Engineer: The target is bacterial small ribosomal subunit protein bS16.

Target sequence: MAVRIRMMRMGRKNRPFYRIGAFDAHEERDGMSIENLGTYDPMESNNEKQVTLKRERVDYWLSVGAKPTETVASIFKKLGIAFKK

Starting nanobody, with each chain numbered sequentially: QVQLVESGGGLVQAGGSLRLSCAASGFTFSNSFVAWFRRAPGKEREFVAAINWKGGTTYYADSVKGRFTISRDHAKNTVSLQMNSLRPEDTAVYYCAANVRRYNEDGYITYNYYWGQGTRVTVSA

Folding the sequences together gives this model.
């Protein structure tokens, strides 16, 4: 099973809000995650609250070969989370 | 109320088999991704197996592939995990989890994530 750590858009029109999750790599964009890992609120004014992550769960999925998308990888870099790729 | 209930855990000798069951009440699995996770003492919860209910596609962790089989039963509204060739390292509390996608009255999609309370599996050497 190939697993990606990616975002899925939630929320209403004109109010973007994202869930970060572990997904089967072949799952459609609005599919169901294997596990929810966090959130990203681009409209949050406090930068320290824009992203929430269950760090131990993120580390678990990375340890079993899950790969972040480019957008999630950018978040991981800003937060100092090590990953392959 | 919505709830997931695991059953079928117990004590078994290495090489033996157990069948776990996850029953949903208060909803049907019709548009669900259902997974089994396990937590051994002192370890993080790890993925075991999953099934996309609608299409029936199954997924397995490498450590259980070939030994465990996940399946669904539409009539009983259950997901089962058949565990064969059990090893002491399979000892854990096993949890059922479901990600349920629903279309609301106003046309919006919601995703509800539910966890069961777990069922204990002990595999003796």

Analyst: All structures and binding changes here are computed predictions, not measurements.

Engineer: Would you expect the binder edits N52G and Y113H to loosen its hold?

Analyst: Yes, the predicted hold loosens greatly, so neither stays. Binder N52 in CDR2 only grazes target E27 and M32, while Y113 in CDR3 hydrogen-bonds to the target's I34 backbone. The variant has no reliable pose to show which edit hurts.

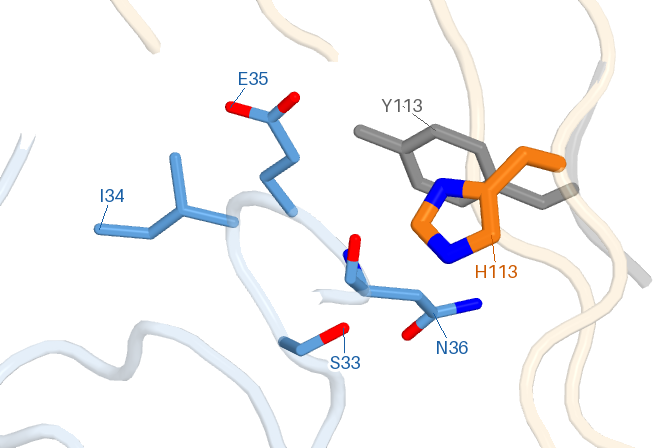
Y113H is overlaid on the earlier pose near target S33 to N36, with the old side chain gray, the new orange and target residues blue. Only one of the repeated predictions is pictured each time, with dashes for its possible hydrogen bonds; the text goes by what most predictions agree on, which may be fewer bonds.

Engineer: Would F33R with Y113E be worth keeping?

Analyst: Yes, predicted binding improves, making this the running best. In CDR1, F33 rests against target M32 and I34; arginine keeps the M32 contact and forms salt bridges with target D24 and E27. Binder E113 trades the backbone bond at target I34 for one at N36 and pairs with target K54. Both edits supply complementary charges, so either may explain the gain.

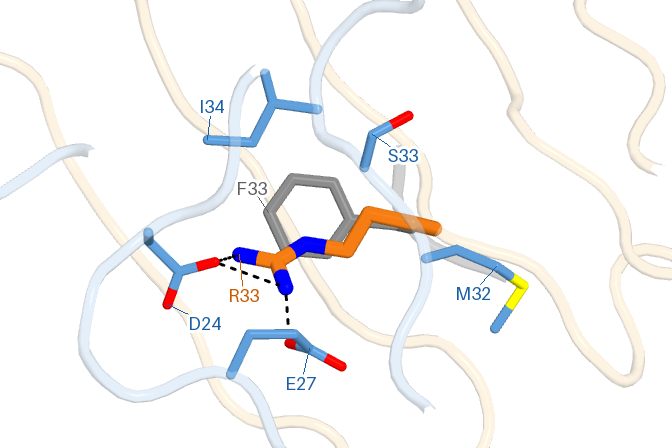
F33R is shown with target D24, E27, M32 and I34.

Engineer: Does the R33Y, E113F variant retain less affinity than the running best?

Analyst: Yes, far less is predicted, and no dependable pose emerges. Neutral rings cannot reproduce the salt bridges to target D24, E27 and K54, which may explain the drop.

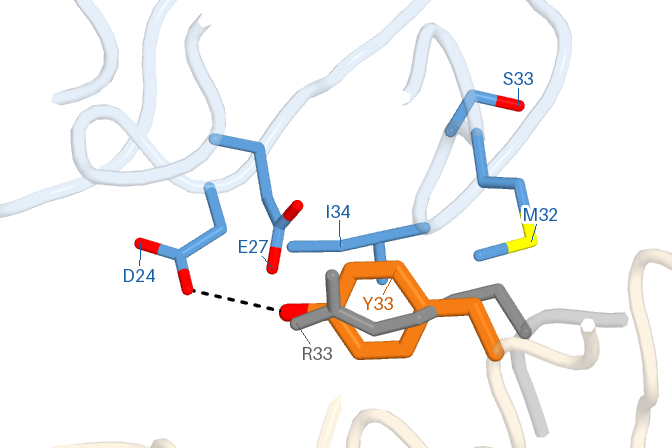
R33Y is shown with target D24, E27 and M32.

Engineer: Would R101L, I109M and Y111F loosen the hold?

Analyst: Yes, sharply, in the prediction. In the running best, binder R101 bonds to the target's D30 backbone, I109 pairs backbones with target G11, and Y111 lies against target M8, M10 and M32. The variant cannot be placed reliably, so the responsible CDR3 edit is unclear.

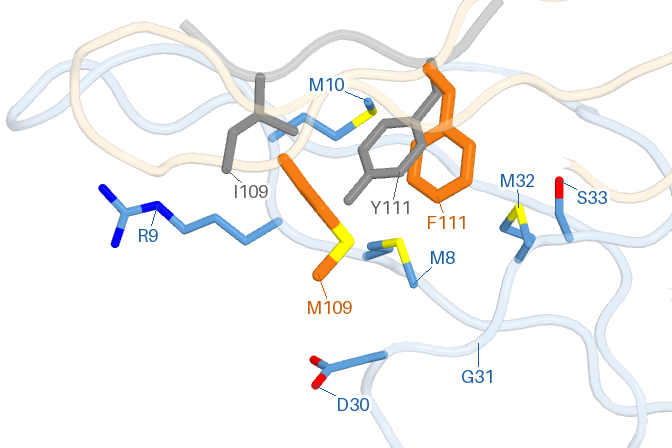
Y111F and I109M appear with target M8, M10, D30 and M32.

Engineer: Are I109W and E113K worth adopting?

Analyst: No, predicted binding declines steeply, with no trustworthy pose. Lysine would put a positive charge where binder E113 pairs with target K54, plausibly causing repulsion. The bulky tryptophan might also disturb the backbone bond to target G11.

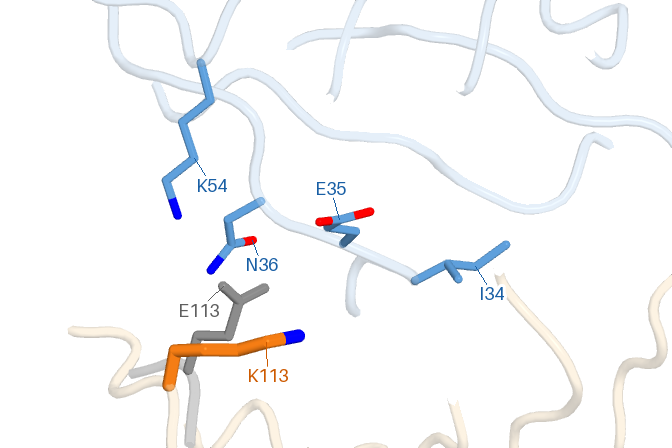
E113K is shown with target N36 and K54.

Engineer: Does N99D leave less affinity than the running best?

Analyst: No, it is predicted to hold more, and joins F33R and Y113E. In CDR3, N99 hydrogen-bonds to target N36 and the S33 and I34 backbones. Aspartate instead forms a salt bridge with target R19 and sits against M32. Although binder R33 loses its bridge to target D24, adding negative charge without extra bulk appears to pay.

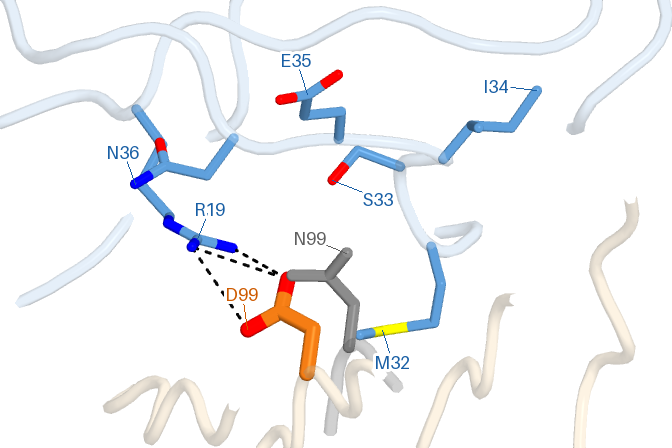
N99D is shown with target R19, M32, S33 and N36.

Engineer: Would you expect Y59M, R101Y and Y108Q to weaken the grip?

Analyst: Yes, the modelled grip is much weaker. Position 59 in CDR2 leaves target M1 and D24, binder 101 loses its bond to target D30, and binder 108 comes off target R12. The pose shifts, and framework E46 and F47 lose contacts with target Y60, so the cost may extend beyond the edited loops.

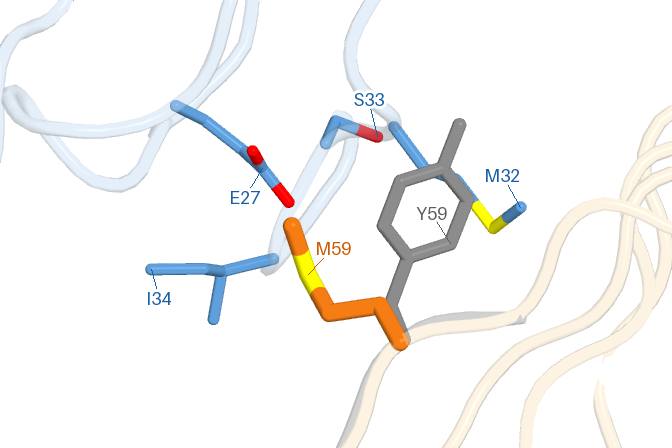
Y59M appears near target E27, M32 and I34, with the old binder overlaid on the new pose.

Engineer: Would S32I, Y59R and Y111G be worth keeping?

Analyst: No, computed binding falls heavily. Binder R59 gains a salt bridge to target D24, and position 32 remains marginal. Glycine, however, removes the ring lying against target M8, M10, R19 and M32, a likely source of the loss.

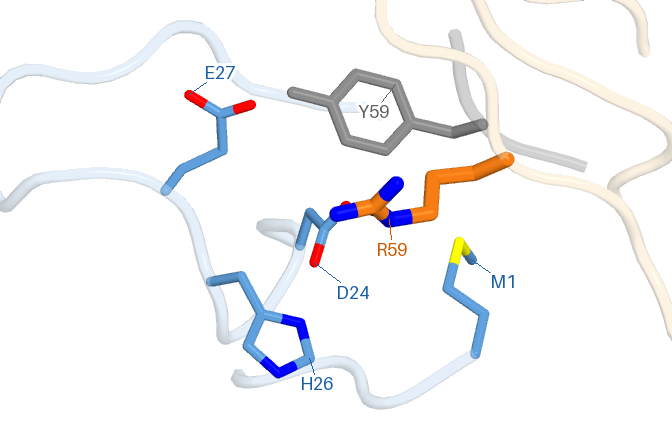
Y59R is shown with target M1, D24 and E27.

Engineer: Does the S32T, Y59K, Y111A variant retain less affinity?

Analyst: Yes, much less by prediction. Binder K59 also pairs with target D24, T32 makes no lasting contact, and A111 scarcely reaches target M10 and R19. Both steps suggest that the target's methionines need a large partner, though neither isolates that effect.

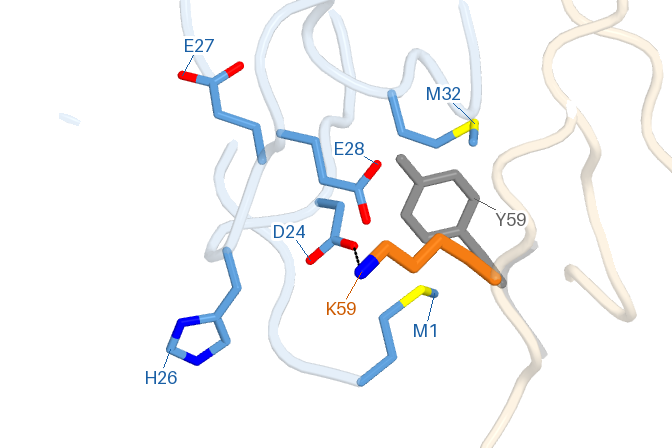
Y59K is shown with target M1, D24 and M32.

Engineer: Would A35S and N52R loosen the hold?

Analyst: Yes, the predicted hold loosens. Binder R52 gains a salt bridge to target E27 and S35 brushes target I34, while D99 loses its packing against target M32. These contacts don't clearly explain the decline.

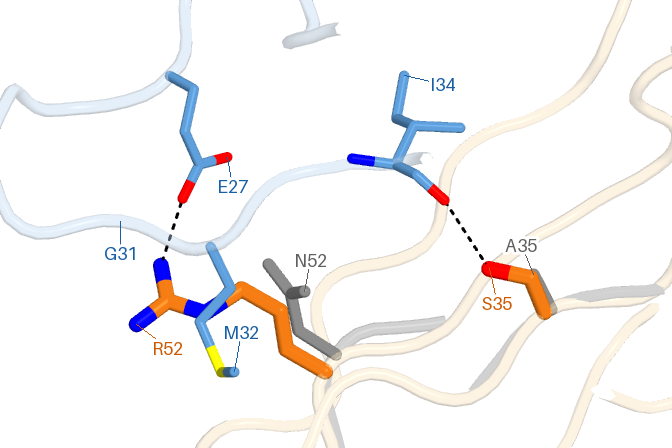
N52R and A35S appear with target E27, M32 and I34.

Engineer: Do Y111F and E113D merit keeping?

Analyst: No, predicted binding declines greatly. Binder F111 still meets target M8, M10 and R19 but exchanges M32 for G31. The shorter D113 keeps the bridge to target K54 but loses the hydrogen bond to N36. The tyrosine's hydroxyl, the glutamate's reach or both may matter.

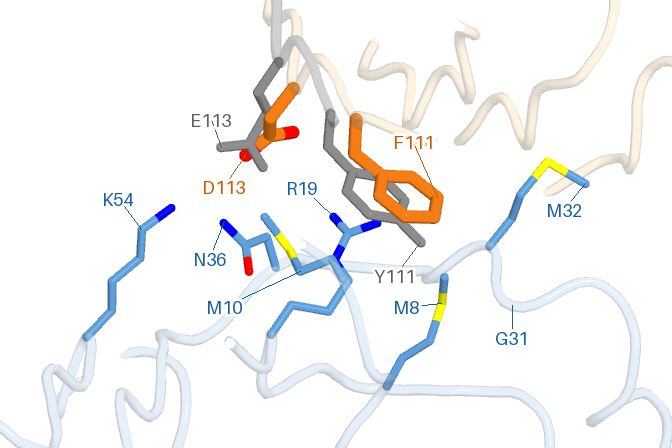
Y111F and E113D appear with target M8, M10, R19, N36 and K54.

Engineer: Does Y108K with E113L retain less affinity than the running best?

Analyst: Yes, far less is expected, and the pose is uncertain. Leucine cannot make the glutamate's polar contacts with target N36 and K54, while lysine would bring a like charge toward target R12. Either could hurt.

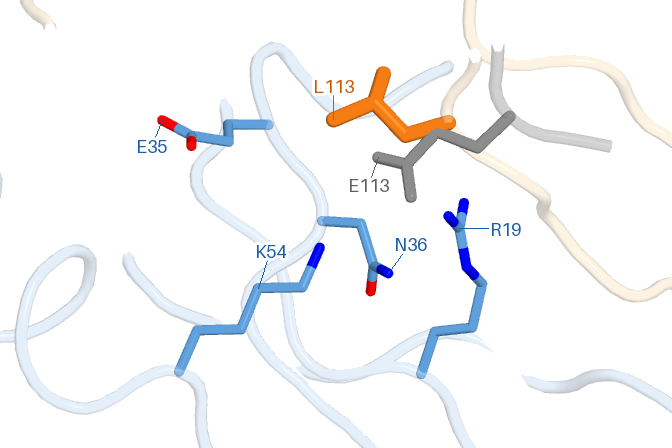
E113L is overlaid on the earlier pose near target R19, N36 and K54.

Engineer: Would you expect R33Y, D99N and E113Y to loosen the hold?

Analyst: Yes, the modelled hold is far looser. The tyrosines both settle against target I34, and binder N99 bonds to target S33. However, the salt bridges to target R19 and K54 disappear, suggesting that these neutral contacts are poor substitutes.

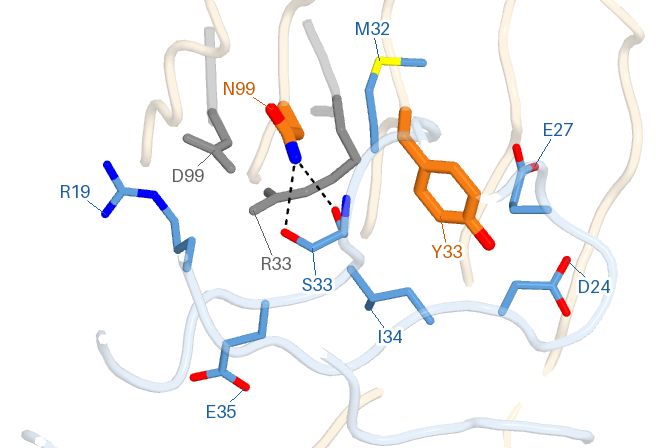
R33Y and D99N appear with target R19, E27, M32, S33 and I34.

Engineer: Would R33I, Y59H and R101N be useful for binding?

Analyst: No, predicted binding drops sharply. Binder H59 bonds to target D24 and N101 to target R19, while I33 preserves packing. The arginines' bonds to the target backbone at D30, S33 and I34 are gone, which may outweigh those gains.

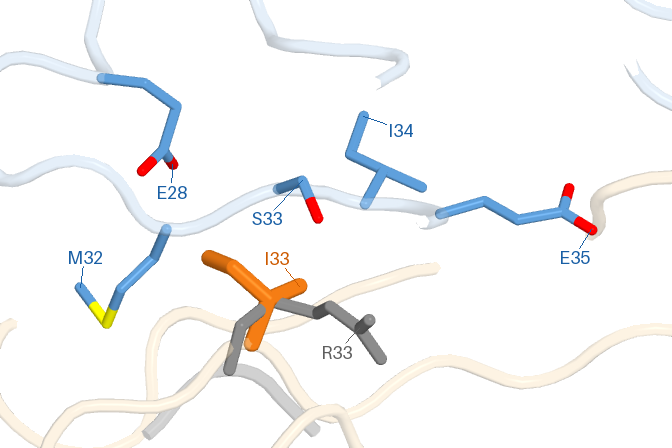
R33I is shown with target M32, S33 and I34.

Engineer: Does the R33W, I109L, Y111T variant have less affinity?

Analyst: Yes, computed affinity is far lower, with no convincing pose. Tryptophan may fit poorly where arginine bonds to the target's S33 and I34 backbones, and threonine is probably too small to cover the target's methionines.

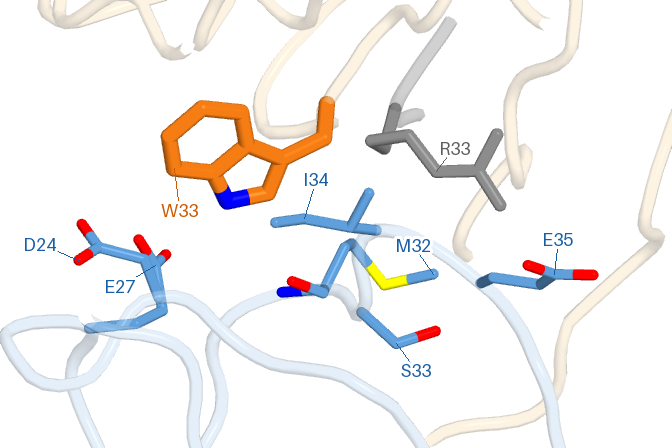
R33W is shown with target E27, M32, S33 and I34.

Engineer: Would R101F alone loosen the hold?

Analyst: Yes, the predicted loss is large. Binder R101 lies along target M32 and donates a hydrogen bond to the D30 backbone, which a phenyl ring cannot do. The variant has no reliable pose, but this isolated edit suggests that hydrophobic bulk is not enough here.

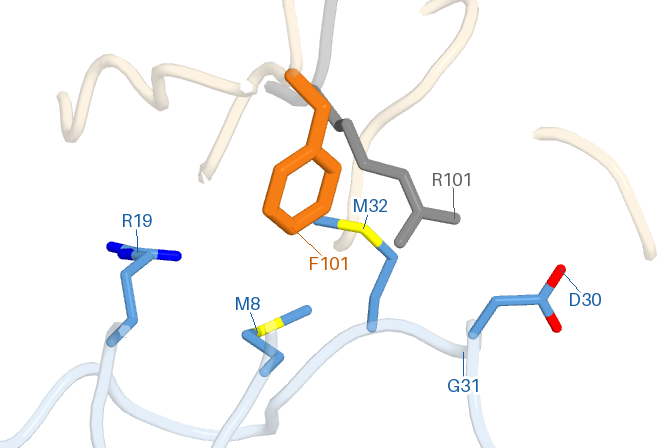
R101F is overlaid on the earlier pose near target D30, G31 and M32.

Engineer: Are S32I, D99W and E113D worth adopting?

Analyst: No, modelled binding is much worse, and the pose is unresolved. Tryptophan removes the charge facing target R19 and could crowd that site, although the other edits may contribute.

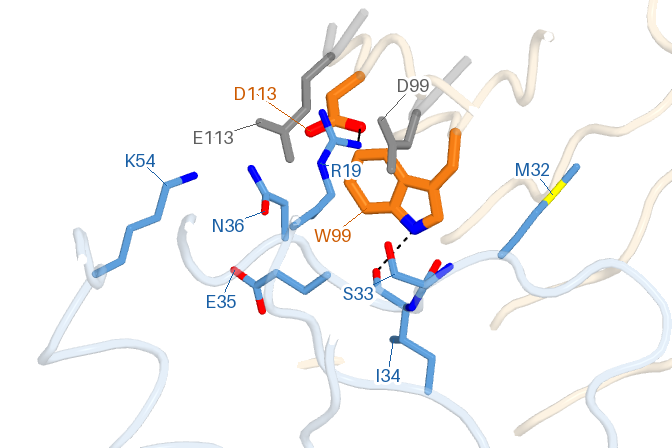
D99W and E113D appear with target R19, M32, N36 and K54.

Engineer: Does the G55R, E105S, N112S variant retain less affinity than the running best?

Analyst: No, it is predicted to hold more, and all three edits carry forward. In CDR2, G55 has no stable contact, whereas arginine reaches target E28 for a salt bridge. Binder R101 also gains a bond to the target's G31 backbone. Binder positions 105 and 112 make no lasting contact before or after, so the bridge is a plausible explanation, though not an isolated one.

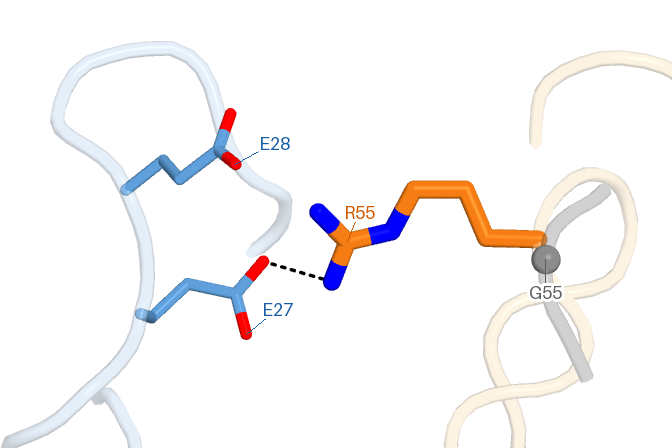
G55R is shown with target E27 and E28.

Engineer: Would you expect Y108W and E113R to loosen the hold?

Analyst: Yes, greatly, according to the prediction, and no firm pose results. Binder E113 now bridges both target R19 and K54, so arginine there would probably be repelled. Any effect of tryptophan beside target R12 cannot be separated out.

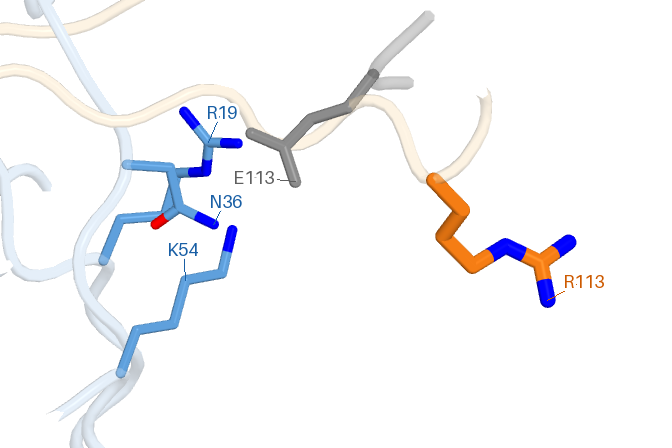
E113R is overlaid on the earlier pose near target R19, N36 and K54.

Engineer: Which design is best overall?

Analyst: The one carrying F33R, G55R, N99D, E105S, N112S and Y113E. Its predicted binding is far better than the starting design's, and its interface is modelled with confidence.

Final sequence: QVQLVESGGGLVQAGGSLRLSCAASGFTFSNSRVAWFRRAPGKEREFVAAINWKRGTTYYADSVKGRFTISRDHAKNTVSLQMNSLRPEDTAVYYCAADVRRYNSDGYITYSEYWGQGTRVTVSA

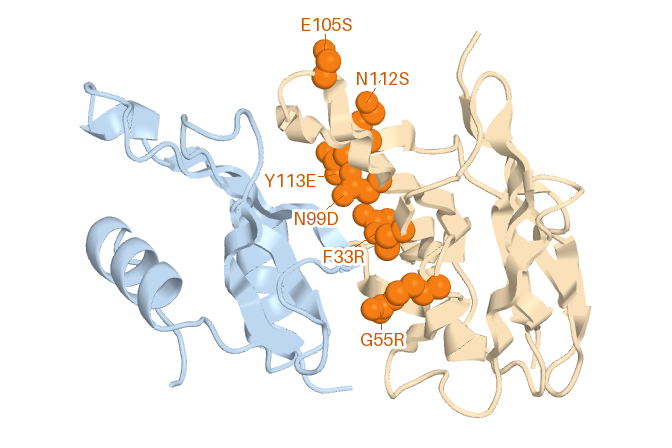
The final complex shows the target in pale blue and the binder in pale orange, with side chains changed from the start as orange spheres.

Engineer: What does this target want from a binder?

Analyst: The predictions favor matched charges around a methionine-rich patch. In CDR3, that means aspartate at 99 facing target R19, and glutamate at 113 reaching target R19, N36 and K54. They favor binder arginines at 33 and 101, which lie against target M32 and bond to the nearby backbone, and probably at 55, opposite target E28.

Binder Y111 covers target M8, M10 and M32, Y59 meets target M1, D24 and E27, and Y108 and I109 engage the target's M10 to R12 loop. The framework contributes too, with R45 pairing with target E35 and F47 against target I34 and W61, though no step tests those positions.

The predictions argue against phenylalanine at binder 101. With less certainty, because the edits come in groups, they also disfavor shrinking Y111, replacing R33 with hydrophobic residues, or putting positive or hydrophobic side chains at 113. An added salt bridge does not assure a predicted gain, especially when existing packing is lost.